# Tuning an antibody against a DUF4248 domain-containing protein

The starting design is an antibody Fv that sits across the N-terminal segment and nearby helices of its target, a DUF4248 domain-containing protein from *Bacteroides stercorirosoris*.

Target sequence: MLFHPFSMKKSELALLYFPESTPAVGTNRLMRWVHSCPPLMEELEAAGYHRSQKLLMSRQVSLIIRHLGDP

Starting design: VH: EVQLVESGGALVQPGRSLRLSCAASGFTFSDNSMHWVRQAPGKGLEWVSGISDDGSYTGYADSVKGRFTISRDNAKNSLYLQVNSLRAEDTALYYCVKTKTVTISSGIDYAPMDYWGQGTLVTVSS VL: DIVMTQFPLSLPVTPGEPASISCRSSQSVLVIPGINLLDWYLQKPGQSPQLLIYLASNRFSGVPDRFSGSGSGTDFTLKISRVEAEDVGVYYCMQSFDGATFGQGTRLEIK

Here is the predicted structure of the unmutated complex.
Amino acid sequence: MLFHPFSMKKSELALLYFPESTPAVGTNRLMRWVHSCPPLMEELEAAGYHRSQKLLMSRQVSLIIRHLGDP
Amino acid sequence: EVQLVESGGALVQPGRSLRLSCAASGFTFSDNSMHWVRQAPGKGLEWVSGISDDGSYTGYADSVKGRFTISRDNAKNSLYLQVNSLRAEDTALYYCVKTKTVTISSGIDYAPMDYWGQGTLVTVSS
Amino acid sequence: DIVMTQFPLSLPVTPGEPASISCRSSQSVLVIPGINLLDWYLQKPGQSPQLLIYLASNRFSGVPDRFSGSGSGTDFTLKISRVEAEDVGVYYCMQSFDGATFGQGTRLEIK
Repeated sequence: MLFHPFSMKKSELALLYFPESTPAVGTNRLMRWVHSCPPLMEELEAAGYHRSQKLLMSRQVSLIIRHLGDP
Repeated sequence: EVQLVESGGALVQPGRSLRLSCAASGFTFSDNSMHWVRQAPGKGLEWVSGISDDGSYTGYADSVKGRFTISRDNAKNSLYLQVNSLRAEDTALYYCVKTKTVTISSGIDYAPMDYWGQGTLVTVSS
Repeated sequence: DIVMTQFPLSLPVTPGEPASISCRSSQSVLVIPGINLLDWYLQKPGQSPQLLIYLASNRFSGVPDRFSGSGSGTDFTLKISRVEAEDVGVYYCMQSFDGATFGQGTRLEIK
């Protein structure tokens, strides 16, 4: 996996999209969006993404935002 | 007092290999990601490689991929760079560099390069 | 593959005057709103580099407040409000969005 000086929990990114949700609910909502977007999943997997990850690196965050829009 | 002491630099012919070492003290080595950064004589800085605190993530500049291997031994407070198939363009002073984790907010971290050693010189000459 | 370009490459300055160094990345280094993976370093003559600014605008511990960083996305600036003799050296910007890449350096000299 690639070295990453920046790290962000999936739950923290989810709270940017869904600030009124709990971390668990927000994460589930975000990941449903992500996993239902085949072009995004293809790019994430090429960037070393694994569904069991709790932390995202900068490229993975950027790909999510590019496909889903600014939070 | 933080100290990073590099060693293993030498004058070698192209195609040879070297193992660079960095002995760390004055901080909790296993809590920090580490880097190698090099500087050719009279030139600018070039990132070479990075490694996470537990060694599970590594990264390499395109110019060294496949030839260089970064590693660490947290029990010995040591960082290593195996440099193989050396070329003239690898001639440089090689810095051992530590990071310091900064928490931006809960669950969001960044690790800038906060301390640099004095470097060990690798000269590749035919 | 992110290229970092600095301007100017050489910057002669009169002591007490301000200085400004620009850094441009070939791709955005913005990760989330407000967080740009862009750091600044100073290498004084005969010394190893030292961290000045991280995440575009945060001064590292011990760095004088005459140093400030700004910018977002692809365009970044380091400013020194009043240059002192001890500020002489080469300034580097660095992106850490994808691996790490330094700019070519800006040599700040006293006129």

Every structure and binding outcome here is computed, not measured. Numbering is sequential along each chain, and antibody residues are marked heavy-chain or light-chain.

In CDR-H3, heavy-chain G107, D109 and A111 form backbone hydrogen bonds with target K9, S7 and P5. Hydrophobic side chains from CDR-H3 and CDR-L1 surround target F6, while target F3 rests against heavy-chain S33 and H35. This design is our first baseline, the best so far, on which the next step builds.

## 1. Heavy-chain S52R/Y57L and light-chain L37F

Heavy-chain S52 grazes target F3, heavy-chain Y57 lies against target M1, L2 and H4, and light-chain L37 contacts target F6. What happens with heavy-chain S52R/Y57L plus light-chain L37F?

Predicted affinity decreases sharply, and the baseline stays. The arginine hydrogen-bonds to target H4 and touches L55, the leucine meets target M57, and the phenylalanine meets target F3 and S58. However, the pose shifts, and target F3 loses heavy-chain S33, H35 and T58. Added bulk may displace the antibody, though no single substitution can be blamed.

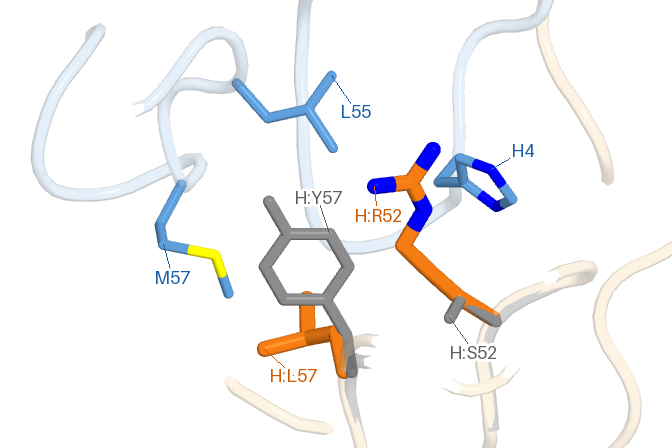
Heavy-chain S52R/Y57L near target H4, L55 and M57, with the old binder overlaid on the new pose, old side chains gray, new ones orange and target residues blue. The close-ups each come from a single predicted structure, whose polar contacts are dashed; the discussion ignores those that don't recur across predictions.

## 2. Heavy-chain I51P

Heavy-chain I51 in CDR-H2 only brushes target F3. How does I51P, which restricts the backbone, fare?

The modelled interaction gets stronger, making this the baseline. Proline has no lasting target contact, but target F3 trades heavy-chain S33 and T58 for light-chain S96 and A100, and light-chain D98 loses its salt bridge to target R59. The benefit is probably indirect, perhaps a better seating of F3 between the chains.

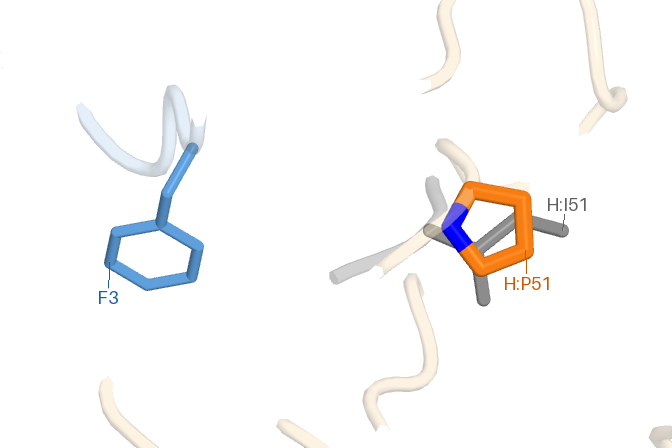
Heavy-chain I51P beside target F3.

## 3. Heavy-chain T58W

Heavy-chain T58 in CDR-H2 now just reaches target M1. What does the large ring of T58W do?

Predicted affinity decreases, so threonine stays. Tryptophan finds no stable partner on the target. Heavy-chain D53 picks up target H4 and M57, while heavy-chain Y57 lets go of H4, suggesting that the ring disturbs the loop without contributing itself.

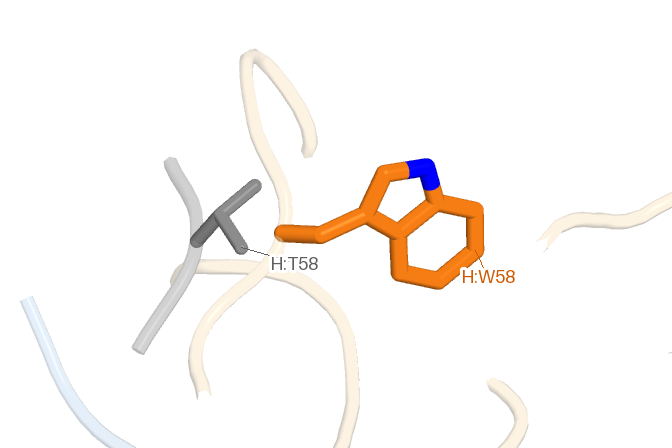
Heavy-chain T58W, with no target residue near enough to draw.

## 4. Heavy-chain Y110I and light-chain I35V/G99V

Heavy-chain Y110 covers target P5 and F6, light-chain I35 also touches F6, and light-chain G99 skims target L2 and F3. What follows from heavy-chain Y110I with light-chain I35V/G99V?

The modelled interaction gets weaker, and the set is dropped. Heavy-chain I110 and light-chain V35 still touch target F6, but the isoleucine misses P5, and light-chain V99 makes no lasting contact. Heavy-chain I104 and light-chain S96 also lose target F6 and F3, respectively. Thinner packing around these rings is a plausible cause, though the substitutions' effects cannot be separated.

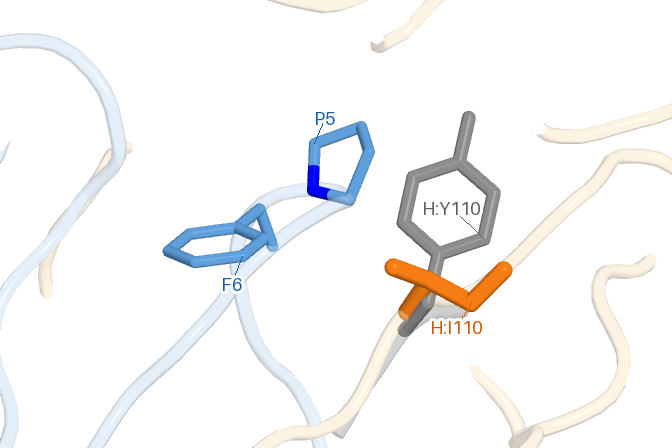
Heavy-chain Y110I with target P5 and F6.

## 5. Heavy-chain H35K

Heavy-chain H35 in CDR-H1 lies against target F3. How does H35K affect that pairing?

Predicted affinity decreases, and histidine is kept. Lysine still touches F3, so the contacts alone do not explain the loss. A flexible, charged side chain probably suits this aromatic neighbour less than a compact ring does.

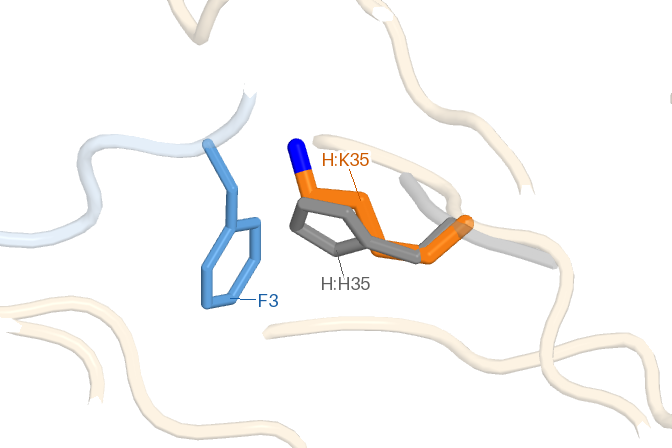
Heavy-chain H35K next to target F3.

## 6. Heavy-chain A111I

Heavy-chain A111 pairs its backbone with that of target P5. What comes of the larger, branched side chain in A111I?

The modelled interaction gets far weaker, and alanine stays. No reliable pose emerges, so new contacts cannot be read. Isoleucine may be too bulky where the backbones approach so closely.

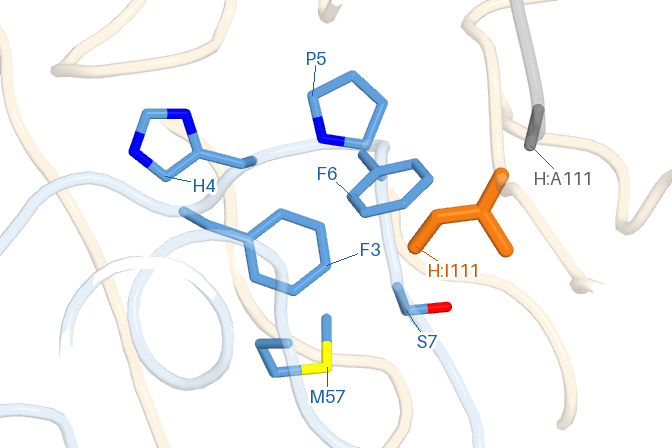
Heavy-chain A111I amid target F3 through S7 and M57.

## 7. Heavy-chain T58Q and light-chain L30Y/L37V

Heavy-chain T58 grazes target M1. In CDR-L1, light-chain L30 has no regular target partner, and light-chain L37 touches target F6. Where does heavy-chain T58Q with light-chain L30Y/L37V lead?

Predicted affinity increases, and all three enter the baseline. The tyrosine makes a backbone hydrogen bond with target S62 and also bonds to target D70. The glutamine stays free, and the valine only skims target F6 and S58. Light-chain Q27 and F97 engage target R59, and light-chain I32 reaches target I65, while some heavy-chain packing is lost. A closer light-chain fit along this helix may explain the gain, which belongs to the set as a whole.

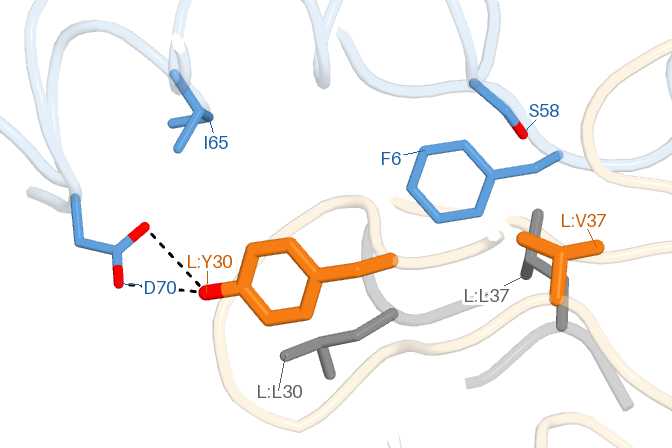
Light-chain L30Y/L37V with target F6, S58, I65 and D70.

## 8. Heavy-chain A111S

Heavy-chain A111 still bonds to the backbone of target P5. What about the small, polar serine of A111S?

Predicted affinity is essentially unchanged, and the baseline holds. Serine keeps the bond and rests against P5, although target F3 loses heavy-chain W47 and a backbone bond to light-chain G99. Together with step 6, this suggests that size matters more than polarity here.

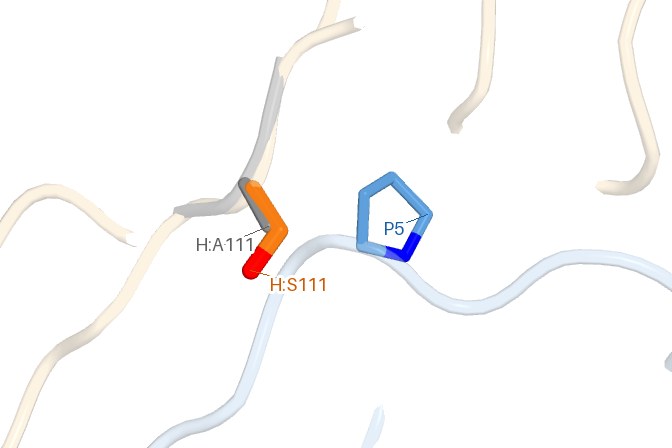
Heavy-chain A111S beside target P5.

## 9. Light-chain I32D

Light-chain I32 in CDR-L1 nestles against target M8 and I65. How does the interface respond to I32D?

Predicted affinity decreases steeply, so isoleucine remains. The variant cannot be placed on the target with confidence. Aspartate would likely have to shed water and bury its charge against a hydrophobic patch that offers nothing in return.

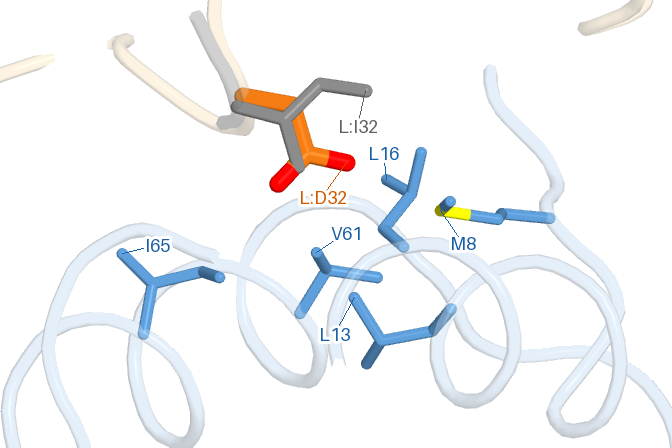
Light-chain I32D overlaid on the earlier pose, with target M8, L13, L16, V61 and I65.

## 10. Light-chain P33K

Next door, light-chain P33 touches target D70. What is the effect of P33K, which exchanges a rigid ring for a flexible, positive side chain?

The modelled interaction gets stronger, and lysine joins the baseline. It forms no salt bridge with D70 and merely brushes target L16. Light-chain I32 gains target V61 and heavy-chain A111 settles against target P5, while light-chain Y30 and G99 lose their hydrogen bonds to the target. Removing proline may let the loop seat its hydrophobic residues better.

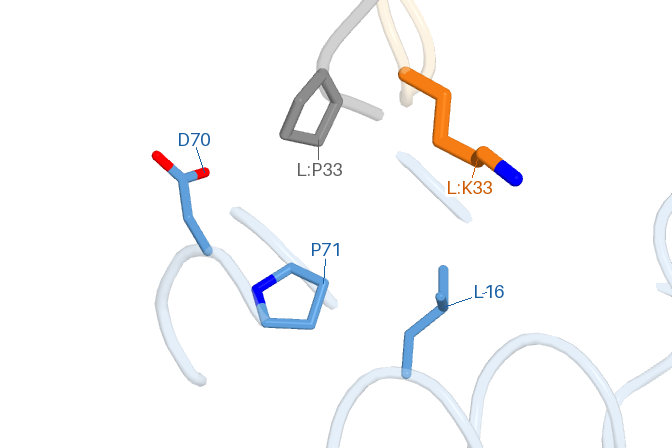
Light-chain P33K near target L16, D70 and P71.

## 11. Heavy-chain S106K

Heavy-chain S106 in CDR-H3 lightly touches target E12. Does the opposite charge brought by S106K make a difference?

The modelled interaction stays about as strong, so serine is retained. Lysine lies along E12 and forms a salt bridge, but competition from water and lost flexibility may cancel the benefit.

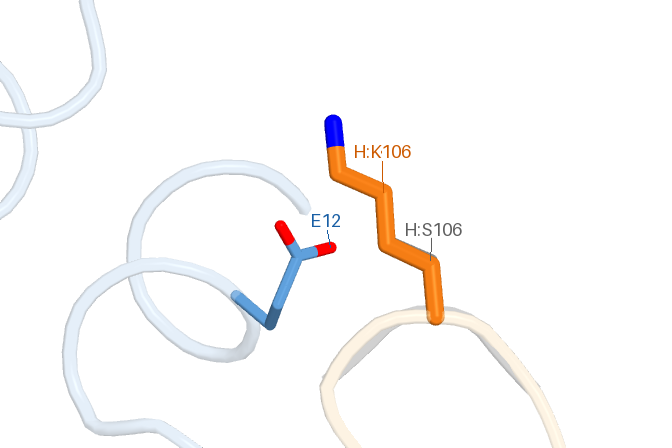
Heavy-chain S106K with target E12.

## 12. Heavy-chain D53I

Heavy-chain D53 in CDR-H2 contacts target H4 and M57. What happens when D53I makes it hydrophobic?

Predicted affinity holds roughly level, and the baseline stands. Isoleucine touches target S7 and M57. Light-chain D98 and G99 gain contacts with target H4 and F3, while heavy-chain A111 loses its packing against target P5. These changes seem to offset each other.

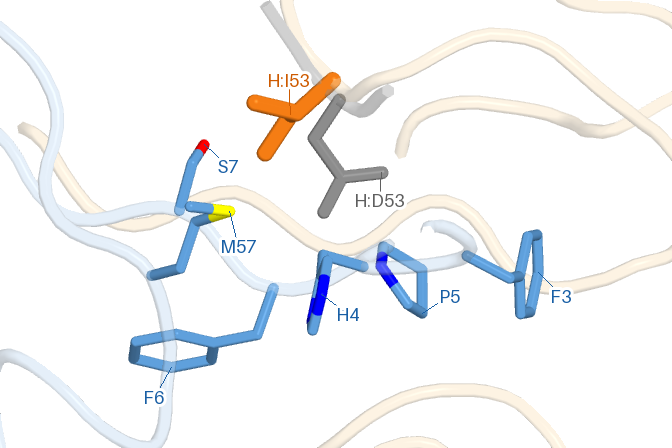
Heavy-chain D53I among target F3 through S7 and M57.

## 13. Light-chain A100Y

Light-chain A100 in CDR-L3 sits against target F3. How does adding an aromatic ring with A100Y turn out?

The modelled interaction gets much weaker, and alanine is kept. Tyrosine contacts target P5 instead, target F3 loses heavy-chain M113 and light-chain S96, and target L2 loses heavy-chain W47. The new ring probably crowds the pocket that F3 occupies.

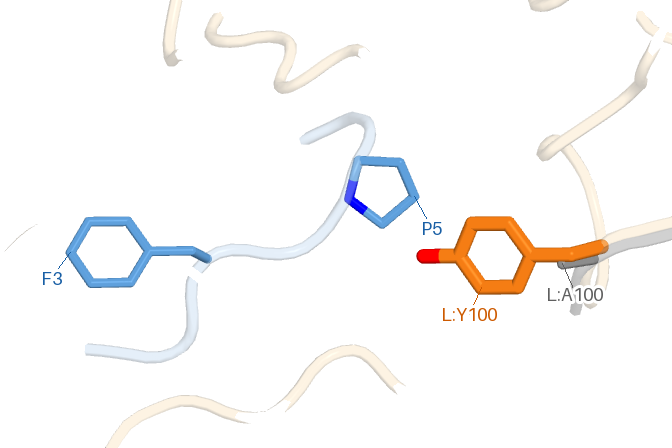
Light-chain A100Y with target F3 and P5.

## 14. Heavy-chain S106R

Heavy-chain S106 still grazes target E12. Does S106R behave differently from the lysine substitution?

Again predicted affinity scarcely moves, and serine stays. Arginine also forms a salt bridge with E12, reinforcing the inference that this charge pair adds little.

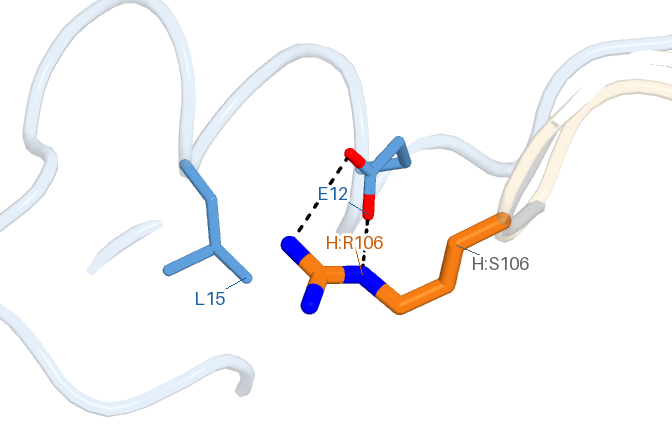
Heavy-chain S106R near target E12 and L15.

## 15. Heavy-chain G107E

Heavy-chain G107 bonds to the backbone of target K9. What results when G107E places an acid beside that lysine?

Predicted affinity decreases, so glycine remains. Glutamate preserves the backbone bond, touches target K9 and E12, and forms a salt bridge with K9, so lost contacts are not the explanation. The loop may need glycine's backbone freedom, or E12 may repel the new charge.

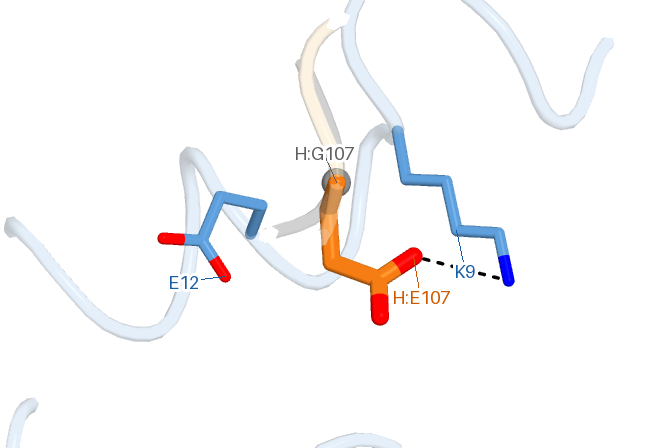
Heavy-chain G107E with target K9 and E12.

## The final design and what this target wants

The best design comes from step 10 and carries heavy-chain I51P/T58Q and light-chain L30Y/P33K/L37V. Its predicted affinity is far higher than at the start, and its interface is modelled with confidence.

Final design: VH: EVQLVESGGALVQPGRSLRLSCAASGFTFSDNSMHWVRQAPGKGLEWVSGPSDDGSYQGYADSVKGRFTISRDNAKNSLYLQVNSLRAEDTALYYCVKTKTVTISSGIDYAPMDYWGQGTLVTVSS VL: DIVMTQFPLSLPVTPGEPASISCRSSQSVYVIKGINVLDWYLQKPGQSPQLLIYLASNRFSGVPDRFSGSGSGTDFTLKISRVEAEDVGVYYCMQSFDGATFGQGTRLEIK

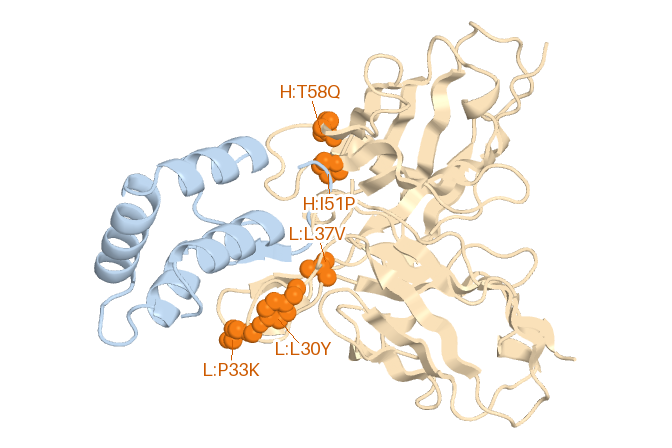
The whole final complex, with the target pale blue, the binder pale orange and side chains that differ from the start as orange spheres.

The predictions favor a CDR-H3 that pairs its backbone with target P5, S7 and K9, with glycine at heavy-chain 107 and a small residue at heavy-chain 111. They also favor an uncrowded pocket for target F3, lined by heavy-chain H35, W47, T99 and M113 and light-chain S96 and A100.

Target F6, M8, V61 and I65 call for hydrophobic cover, supplied by heavy-chain I108 and Y110 and light-chain V31, I32 and I35. Nearby, light-chain F97 lies along target S58, R59 and S62, while light-chain Q27 and D98 give R59 polar and acidic partners.

The predicted gains come from substitutions bordering these core contacts, apparently by adjusting how the loops sit. The models disfavor bulk at heavy-chain 111 or light-chain 100, tryptophan at heavy-chain 58, lysine at heavy-chain 35 and aspartate at light-chain 32, and they give no reward for added salt bridges to target K9 or E12.